# Reshaping a Nanobody Interface on a Bacterial Transcriptional Regulator

## The starting design and how it sits

The target is an HTH-type transcriptional regulator from Bacillota, and the chain shown may be one domain of it. Proteins of this class typically use a helix-turn-helix motif to bind DNA. The binder is a nanobody of 118 residues. Nothing here was measured in a laboratory: the structures and the effects on binding are all computational predictions.

Target sequence: MENPELDKIRDEFTEIAGQLGVRLGLSRTVGQLYALLFLSDEPLCLDYMVERLKVSKGSVSTNIRELEKWGGVRKVWVKGSRKDFYEANPDTLKIVINRFKGGIQERINEMSGGIDRFEKALSKIENSLPVEEKKKAQFYKEKFRKVKKMQTLVNTFLKIIPKKIFL

Starting binder sequence: QVKLEESGGGLVQAGGSLRLSCAASGSTSRIFLMGWFRQAPGKEREFVADILLRTGQTYYADSVKGRFTIYRDNYKNTVYLQMNSLKPEDTAVYYCNAEAGGGVTQYWGQGTQVTVSS

The predicted pose of the binder on its target:
């Protein structure tokens, strides 16, 4: 059984990623699918994504193909299954940030605030988790640290570039 | 581990009905999908129906739509396949299937025979 507190943290992160996706000009579902795969330690099939996001299979299929075409996810083969499985490309956050232009710092700062909340919530429950789920919690902490590292890099880059270039 | 136990198969005349049951036991917490496949003699195993345990969404093979209904119990450890308007072409061994994790892990039952006579 997956821990309900860990599920809640995953769902909240996924919702924030959907909101960020919309603000960046992507569909909400594209953002949510990427977040779900980003947090996963194994490949996911479409039916699992339908179950977690409570959206139609057609919607998942359309949006995962958009992510694949964009380069955010890749299809992977799983022995013994006829289903398509996907995983997040490890460099996708870097690609997304590199595609930003002008005035995007506000959106990145919103994500940083969200990451801080997720880290606090995770730390609150970490000691009460079963051993197997403590490993998942550490995995999530590594992912959040990676996001914060990228945000710091982007913020530093934006400080170096003269404002006149972005106008 | 997960164990799947099917029941409810048997012999029935065309036009009749049967209800198959599949009970999951053991480490069931990561199961998110349960369903049914069938295999007629000399044919490949084919999908029949499945149900997502959290949302209740169902999917059916075209050959059984309108005749078969899959549903789950309140505890989501047992799924049922109500088979109405049975045809001789429905004769097969029916296998329960469960998927866990992200769908990578699958479990299979031993199968239950359904025979539909003319």
């Amino acid at each position: 059984m997956e821990n309900p507190e860990l599920d809640k943290i995953r769902d909240e992160f996924t919702e924030i990623a959907g909101q960020l996706g919309v603000r960046l000009g992507l569909s909400r579902t594209v953002g949510q699918l990427y977040a779900l795969l980003f947090l996963s330690d194994e490949p996911l099939c479409l039916d699992y994504m339908v179950e977690r996001l409570k959206v139609s299979k057609g919607s998942v299929s359309t949006n995962i193909r958009e992510l694949e075409k964009w380069g955010g996810v890749r299809k992977v083969w799983v022995k013994g299954s006829r289903k398509d499985f996907y995983e997040a490309n490890p460099d996708t956050l870097k690609i997304v940030i590199n595609r930003f232009k002008g005035g995007i710092q506000e959106r990145i700062n919103e994500m940083s605030g969200g990451i801080d909340r997720f880290e606090k919530a995770l730390s609150k429950i970490e000691n009460s988790l079963p051993v197997e789920e403590k490993k998942k919690a550490q995995f999530y902490k590594e992912k959040f640290r990676k996001v914060k590292k990228m945000q710091t890099l982007v913020n530093t880059f934006l400080k170096i570039i003269p404002k006149k270039i972005f106008l | 581990q997960v164990k799947l136990e099917e029941s409810g198969g048997g012999l029935v005349q065309a036009g009749g009905s049967l209800r198959l049951s599949c009970a999951a036991s053991g480490s069931t917490s990561r199961i998110f999908l349960m369903g049914w496949f069938r295999q007629a003699p000399g044919k490949e195993r084919e999908f029949v129906a499945d149900i997502l345990l959290r949302t209740g969404q169902t999917y059916y093979a075209d050959s059984v739509k309108g005749r078969f209904t899959i549903y789950r119990d309140n505890y989501k450890n047992t799924v049922y396949l109500q088979m109405n308007s049975l045809k001789p072409e429905d004769t097969a061994v029916y296998y329960c299937n469960a998927e866990a994790g992200g769908g990578v892990t699958q479990y299979w039952g031993q199968g239950t025979q359904v025979t539909v006579s003319s």

Both chains are numbered sequentially, so the binder's numbers do not follow an antibody scheme.

In the starting model, all three CDR loops touch the target. From CDR1, the binder's Arg30 forms a salt bridge with target Glu42, though target Lys136, of like charge, is close by. Phe32 packs against target Cys45, Asp47 and Tyr48, and Leu33 rests on Asp47.

In CDR2, Leu52 packs against target Asp47, Val50 and Glu51. Arg54 and Thr55 each make a backbone hydrogen bond to Glu51, and Thr55 adds one from its side chain. Arg54 also lies near target Arg52 and Lys54, which share its positive charge. Tyr59 covers target Lys57, while the binder's Asp50 sits close to target Asp47, another acid.

In CDR3, Glu99 pairs with target Lys83. Gly102 hydrogen-bonds through its backbone to target Glu42 and to the backbone of Cys45, and Val104 packs on Val78 and Phe85. From the framework, Glu44 forms a salt bridge with target Arg82.

## Round 1: Gly102→Asp and Val104→Leu

The Gly102→Asp, Val104→Leu variant is predicted to bind the target far less tightly than the current lead, which is still the starting design. Both changes fall in CDR3. Gly102 supplies backbone hydrogen bonds at target Glu42 and Cys45, and Val104 fills a nonpolar spot by Val78 and Phe85. The model cannot place the variant with confidence, so its new contacts are unknown. One plausible cause is the side chain added at 102, where glycine has none. Neither change is kept.

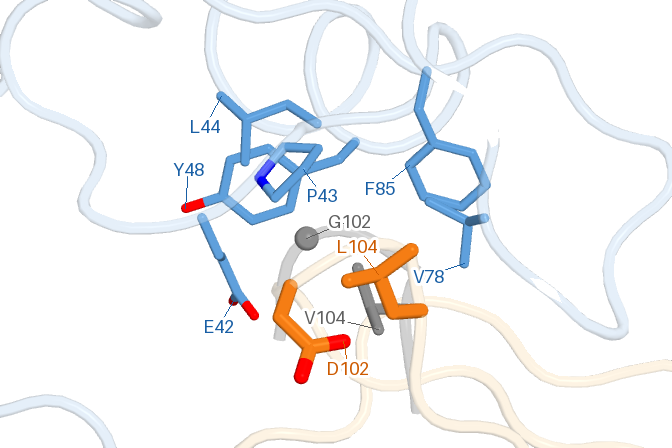
Gly102→Asp and Val104→Leu laid onto the earlier design's pose, with the old side chains gray, the new ones orange and target residues including Glu42, Tyr48, Val78 and Phe85 blue. Each close-up shows one of several predicted models, with close polar atoms joined by dashes; the text counts only contacts that most of the models share.

## Round 2: Tyr59→Gln and Gly102→Ile

The affinity of the Tyr59→Gln, Gly102→Ile variant is estimated to be far lower than that of the current lead. Tyr59, in CDR2, packs on target Lys57; Gly102 makes the backbone bonds to Glu42 and Cys45. Again no reliable placement emerges. Isoleucine is bulky where glycine is bare, which may disturb that close backbone contact, but the glutamine could also contribute. The lead is unchanged.

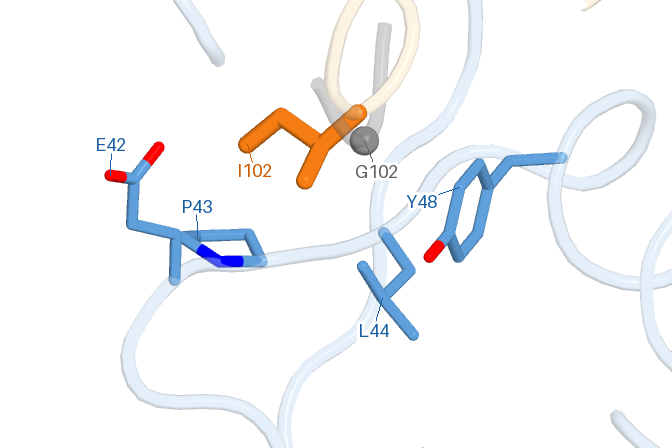
Gly102→Ile beside target residues Glu42, Pro43, Leu44 and Tyr48.

## Round 3: Ser29→Met, Leu33→Ile and Leu53→Ser

Together, Ser29→Met, Leu33→Ile and Leu53→Ser are predicted to render the binder far less potent at binding the target. In the lead, Ser29 only grazes target Met1 and Glu2, Leu33 packs on Asp47, and Leu53 lightly touches Glu51. The variant's pose is too uncertain to show what replaces these contacts. They do not explain so large a drop, and the three changes cannot be separated. None is carried forward.

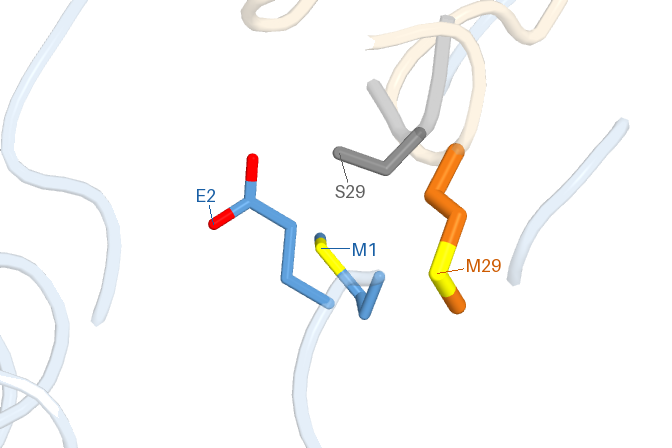
Ser29→Met near target residues Met1 and Glu2.

## Round 4: Ser29→Met, Leu52→Phe and Gly103→Asp

The variant with Ser29→Met, Leu52→Phe and Gly103→Asp is predicted to bind the target far less tightly than the current lead. Leu52 is the most embedded of the three, packed against target Asp47, Val50 and Glu51. Ser29 and Gly103 make only light contact, the latter with Cys45 and Phe85. The model finds no dependable arrangement for the variant. Phenylalanine is larger than leucine and may not fit the same space, though the other changes remain possible causes. The starting design stays in the lead.

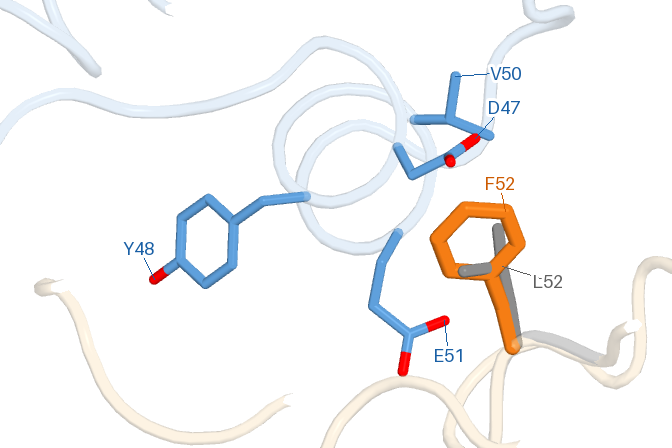
Leu52→Phe laid onto the earlier design's pose, with target residues Asp47, Tyr48, Val50 and Glu51.

## Round 5: Thr55→Leu and Gln57→Arg

The affinity of the Thr55→Leu, Gln57→Arg variant is estimated to be higher than that of the current lead. Both residues lie in CDR2. Thr55 starts with a side-chain hydrogen bond and a backbone one to target Glu51. Leu55 gives up the first, keeps the second, and adds packing on Val50 to that on Glu51 and Lys54. Gln57 merely brushes Val50 and Val55, whereas the side chain of Arg57 hydrogen-bonds to the backbone of Val55.

Elsewhere, Val104 gains packing on Pro43 and Tyr59 loses its contact with Lys57. Leucine's nonpolar side chain suits Val50, which may help, but the pair was tested together. Both changes enter the lead.

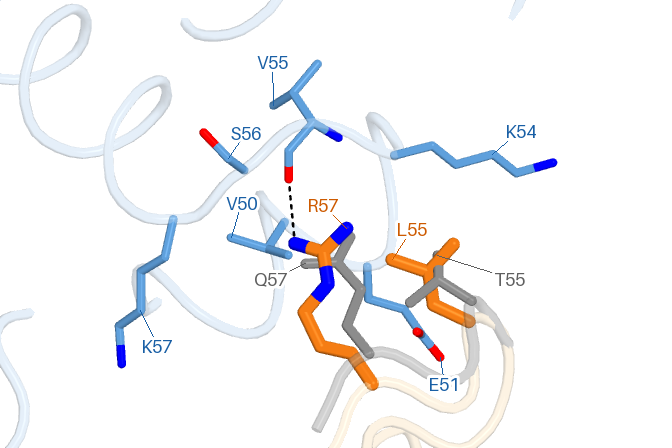
Thr55→Leu and Gln57→Arg with target residues Val50, Glu51, Lys54 and Val55.

## Round 6: Tyr59→Trp and Gly101→Tyr

Tyr59→Trp and Gly101→Tyr are predicted to render the binder far less potent at binding the target. Position 59 has no steady target contact before or after. In CDR3, Gly101 lightly touches target Glu42 and Tyr48, while Tyr101 packs on Glu42. Around it, Arg30 loses its salt bridge with Glu42, Gly102 its backbone bond to the same residue, and Val104 its packing on Pro43. The large tyrosine ring may crowd out these neighbors, though tryptophan's part is unresolved. The lead from Round 5 stands.

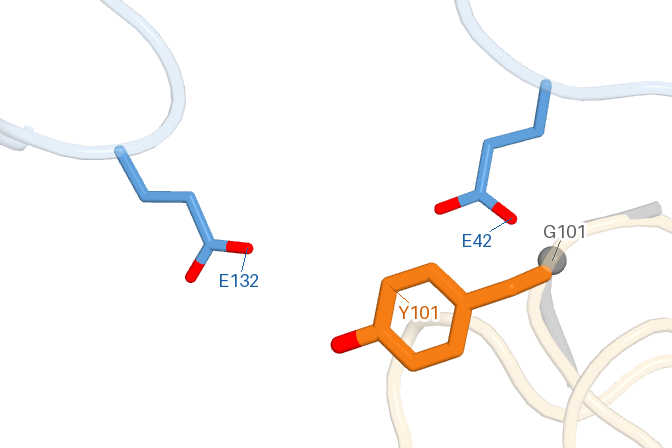
Gly101→Tyr with target residues Glu42 and Glu132.

## Round 7: Ser29→Lys and Tyr59→Glu

The Ser29→Lys, Tyr59→Glu variant is predicted to bind the target more tightly than the current lead. Ser29 grazes Met1 and Glu2; Lys29 forms a hydrogen bond between its backbone and that of Met1, a contact that does not involve the lysine side chain. Tyr59, idle in the lead, becomes a glutamate that forms a salt bridge with target Lys57, despite having the acidic Asp47 nearby. The opposite charges of Glu59 and Lys57 offer a likely reason for the gain, but Lys29 may share in it. Both changes are carried forward.

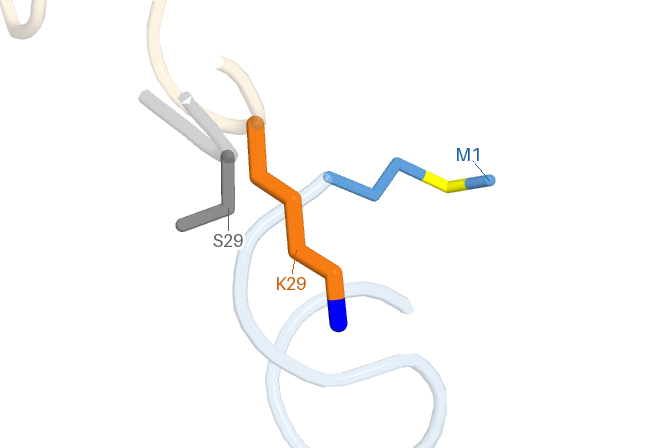
Ser29→Lys beside target residue Met1.

## Round 8: Phe32→Gly and Leu52→Ile

The affinity of the Phe32→Gly, Leu52→Ile variant is estimated to be far lower than that of the current lead. Phe32 packs against target Cys45, Asp47 and Tyr48, next to the surface that Leu52 covers on Asp47, Val50 and Glu51. No trustworthy pose is available for the variant. Glycine removes the whole aromatic ring, which probably costs packing, while the effect of the subtler isoleucine change cannot be isolated. Neither is kept.

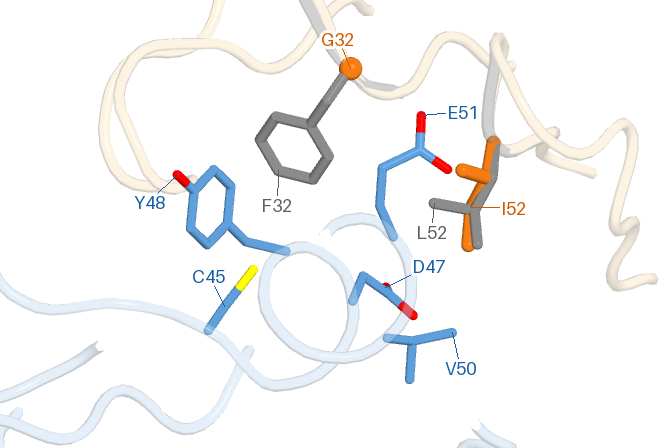
Phe32→Gly and Leu52→Ile laid onto the earlier design's pose, with target residues Cys45, Asp47, Tyr48, Val50 and Glu51.

## Round 9: Leu53→Tyr, Gly102→Met and Gly103→Leu

Leu53→Tyr, Gly102→Met and Gly103→Leu are together predicted to render the binder far less potent at binding the target. Leu53 makes a light contact with Glu51, Gly102 provides the backbone bonds to Glu42 and Cys45, and Gly103 skims Cys45 and Phe85. The altered interface cannot be modelled confidently. Two glycines gain sizeable side chains at once, so crowding in CDR3 is a reasonable suspicion. The Round 7 design remains the lead.

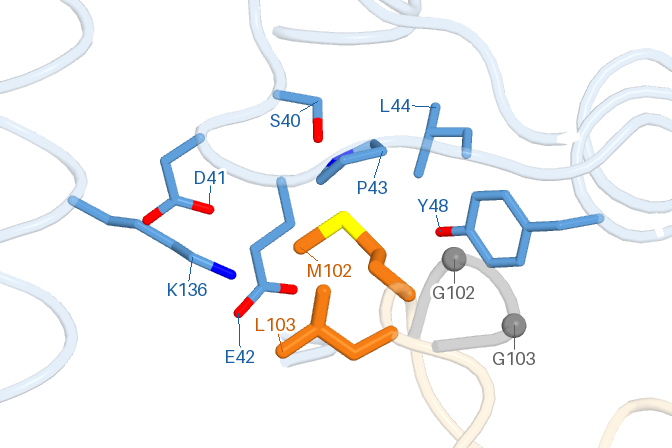
Gly102→Met and Gly103→Leu with target residues including Glu42, Pro43, Leu44 and Tyr48.

## Round 10: Leu33→Met, Arg54→Gly and Glu99→Tyr

The variant carrying Leu33→Met, Arg54→Gly and Glu99→Tyr is predicted to bind the target more tightly than the current lead. Met33 packs on Asp47 just as Leu33 does. Gly54 loses the arginine's packing on Glu51 but keeps the backbone hydrogen bond to it. Tyr99 gives up the salt bridge with Lys83 yet still packs on that residue. The binder's Asp50 also no longer crowds target Asp47.

Removing Arg54's positive charge from beside target Arg52 and Lys54 may relieve repulsion, though no single change can claim the gain. All three join the lead.

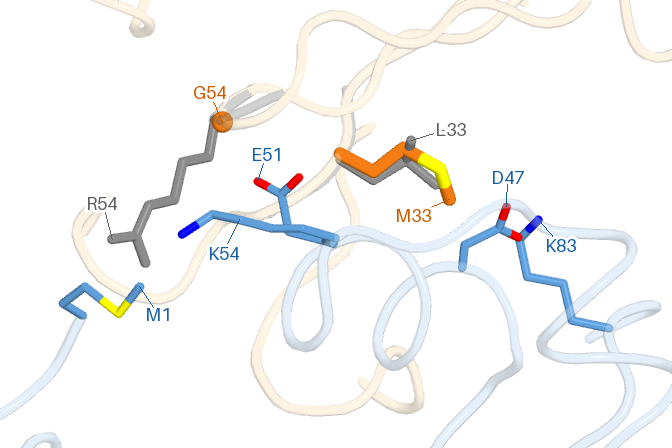
Leu33→Met and Arg54→Gly with target residues Asp47, Glu51 and Lys54 among those drawn.

## Round 11: Arg30→Leu and Gly103→Asp

The affinity of the Arg30→Leu, Gly103→Asp variant is estimated to be far lower than that of the current lead. Arg30 now forms salt bridges with target Glu2 and Glu42 and packs on Glu2, even with Lys136 close by. Gly103 still only skims Cys45 and Phe85. The variant's pose is unresolved. Leucine has no charge to pair with the two glutamates, a likely loss, although Asp103 may add to it. Neither change is kept.

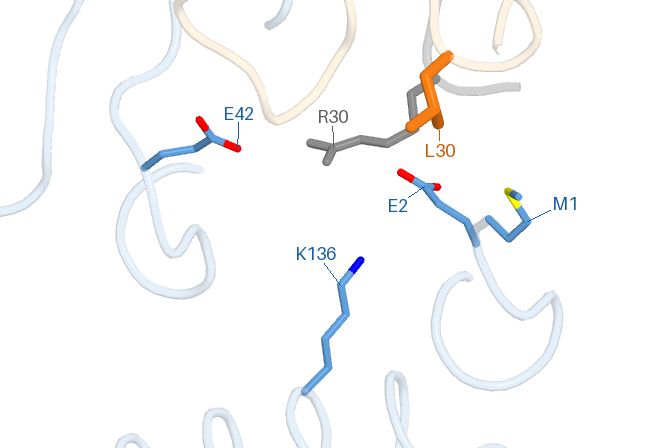
Arg30→Leu with target residues Met1, Glu2, Glu42 and Lys136.

## Round 12: Leu52→Gly, Glu59→Val and Gly102→Asn

Leu52→Gly, Glu59→Val and Gly102→Asn are predicted to render the binder far less potent at binding the target. They touch three working positions: Leu52 on Asp47, Val50 and Glu51; Glu59 in its salt bridge with Lys57; and Gly102 in its backbone bonds to Glu42 and Cys45. The model gives no clear view of what follows. Glycine cannot supply leucine's nonpolar packing, one probable cost among several. The Round 10 design is retained.

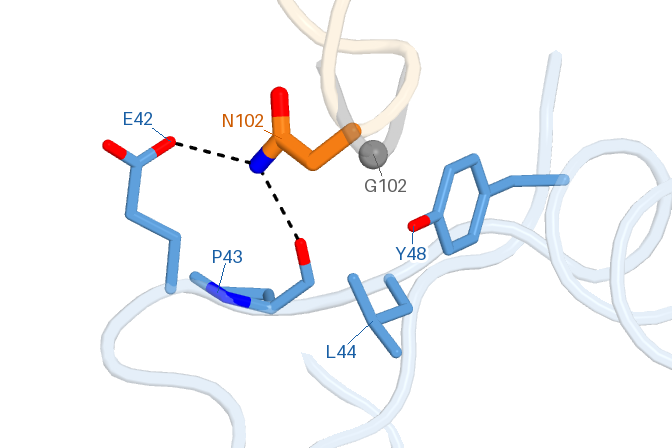
Gly102→Asn beside target residues Glu42, Pro43, Leu44 and Tyr48.

## Round 13: Leu53→Met, Gly102→Ile and Gly103→Ile

The variant with Leu53→Met, Gly102→Ile and Gly103→Ile is predicted to bind the target far less tightly than the current lead. Leu53 has little contact to lose, just a light touch on Glu51. Gly102 and Gly103 lie against the stretch from Glu42 to Cys45, with Phe85 also near Gly103. No confident placement is obtained. Branched, bulky isoleucines in place of adjacent glycines may disturb the loop's fit, but the three effects stay entangled. The lead does not change.

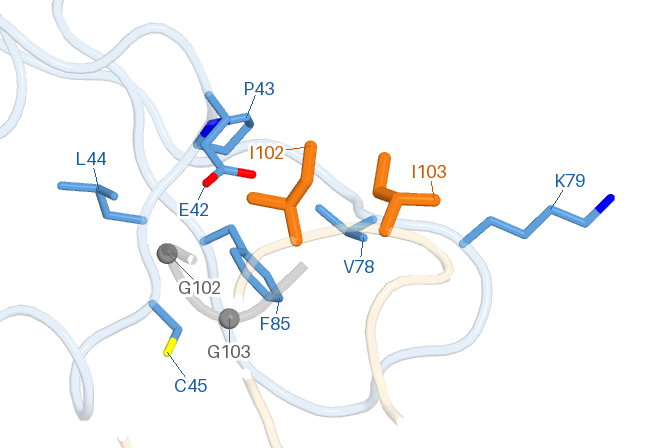
Gly102→Ile and Gly103→Ile laid onto the earlier design's pose, with target residues including Glu42, Cys45, Val78 and Phe85.

## Round 14: Phe32→Trp and Leu52→Tyr

The affinity of the Phe32→Trp, Leu52→Tyr variant is estimated to be far lower than that of the current lead. Trp32 keeps the packing on Cys45, Asp47 and Tyr48 but loses that on Glu51. Tyr52 gains hydrogen bonds to Asp47 and Lys83, yet no longer packs on Val50. The binder's Asp50 picks up salt bridges with Arg82 and Lys83, and Phe47 packs on Arg82, while Lys29 loses its bond to Met1 and Met33 its packing on Asp47.

Tyrosine is larger and more polar than leucine, perhaps a poorer match for Val50. Even so, the contacts alone do not settle why the predicted loss is so large. Both changes are dropped.

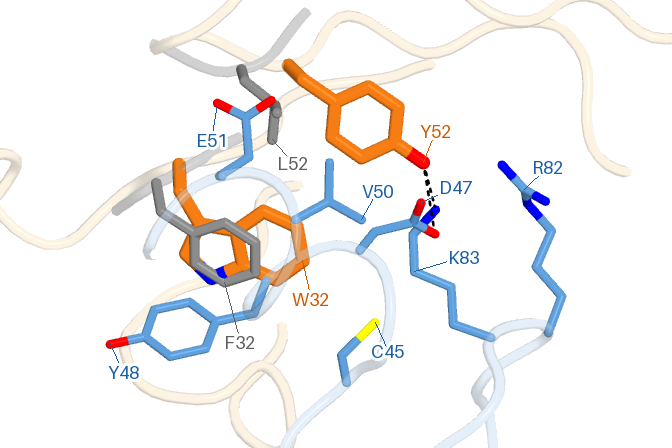
Phe32→Trp and Leu52→Tyr with target residues including Cys45, Asp47, Val50, Glu51 and Lys83.

## Round 15: Phe32→Tyr and Tyr99→Ser

Phe32→Tyr and Tyr99→Ser are predicted to render the binder far less potent at binding the target. Tyr32 still packs on Asp47, Tyr48 and Glu51 but leaves Cys45. Ser99 retains only a faint contact with Lys83. Glu44 gains a salt bridge with Arg82, while Leu52 loses its packing on Asp47 and the binder's Asp50 again nears that acid. Serine is too small to replace tyrosine's broad packing on Lys83, a likely part of the loss. The lead keeps Phe32 and Tyr99.

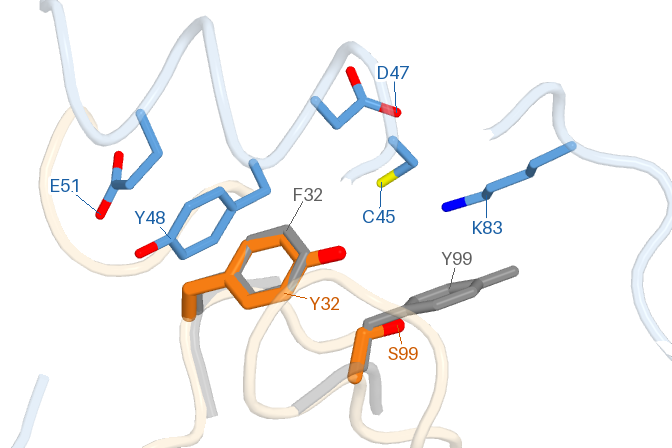
Phe32→Tyr and Tyr99→Ser with target residues Cys45, Asp47, Tyr48, Glu51 and Lys83.

## Round 16: Gly54→Arg and Leu55→Asn

The Gly54→Arg, Leu55→Asn variant is predicted to bind the target less tightly than the current lead; the drop is plain rather than large. Arg54 regains packing on Glu51 but again sits near Arg52 and Lys54. Asn55 keeps the backbone bond to Glu51 and loses the packing on Val50, Glu51 and Lys54. Returning a positive charge to a positively charged patch may hurt, as may the lost packing. Neither change is carried forward.

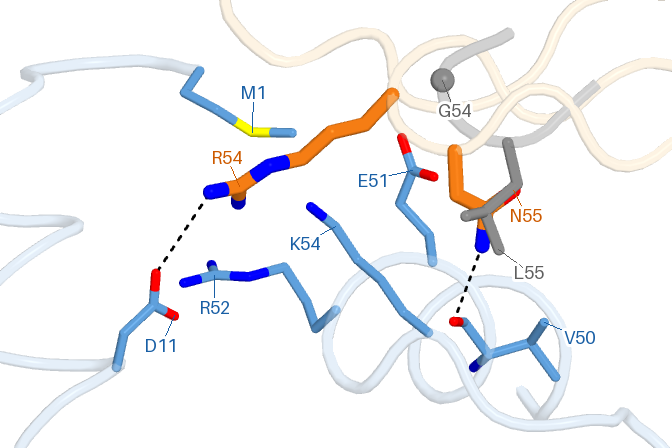
Gly54→Arg and Leu55→Asn with target residues Val50, Glu51, Arg52 and Lys54 among those drawn.

## The best design

The best design overall is the Round 10 lead. It differs from the start by Ser29→Lys, Leu33→Met, Arg54→Gly, Thr55→Leu, Gln57→Arg, Tyr59→Glu and Glu99→Tyr. It is predicted to bind far better than the starting design, and its modelled interface carries moderate confidence.

Final binder sequence: QVKLEESGGGLVQAGGSLRLSCAASGSTKRIFMMGWFRQAPGKEREFVADILLGLGRTEYADSVKGRFTIYRDNYKNTVYLQMNSLKPEDTAVYYCNAYAGGGVTQYWGQGTQVTVSS

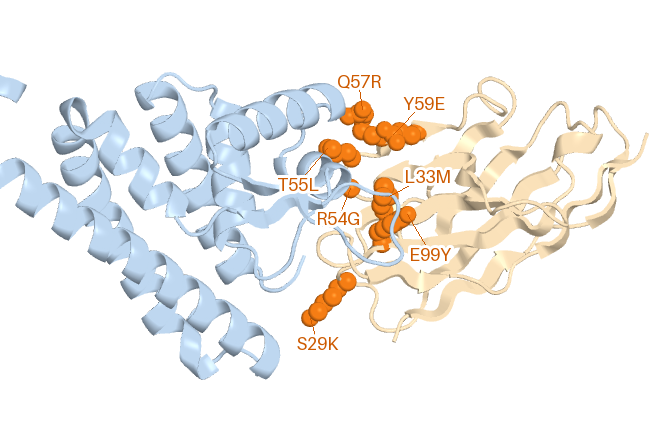
The whole final complex, with the target pale blue, the binder pale orange and the side chains that differ from the start shown as orange spheres.

## What this target wants from a binder

The predictions favor a nonpolar core flanked by well-placed charges. Phe32 and Leu52 anchor that core over Cys45, Asp47, Tyr48, Val50 and Glu51. Every replacement tried at either position accompanies a large predicted loss, even a conservative one, though always alongside another change. Position 33 accepts methionine in an improved design, and leucine at 55 adds useful packing on Val50.

Around the core, charge should answer charge. Arg30 suits Glu2 and Glu42, and Glu59 suits Lys57. At 54, glycine appears preferable to arginine beside Arg52 and Lys54, since the backbone bond to Glu51 survives without the added charge. At 99, an aromatic side chain that covers Lys83 can stand in for a salt bridge, whereas serine looks too small. The gains at 29 and 57 are harder to assign: Lys29 contributes through its backbone, and the bond from Arg57 is absent from the final modelled interface.

In CDR3, the predictions favor keeping glycine at 101, 102 and 103, and valine at 104 by Pro43, Val78 and Phe85. Side chains of several kinds at 102 and 103 all coincide with large predicted losses, but never in isolation; the evidence at 101 and 104 rests on one paired test each. What to avoid, then, is bulk at these glycines, positive charge near Arg52 and Lys54, and any thinning of the packing at 32 and 52.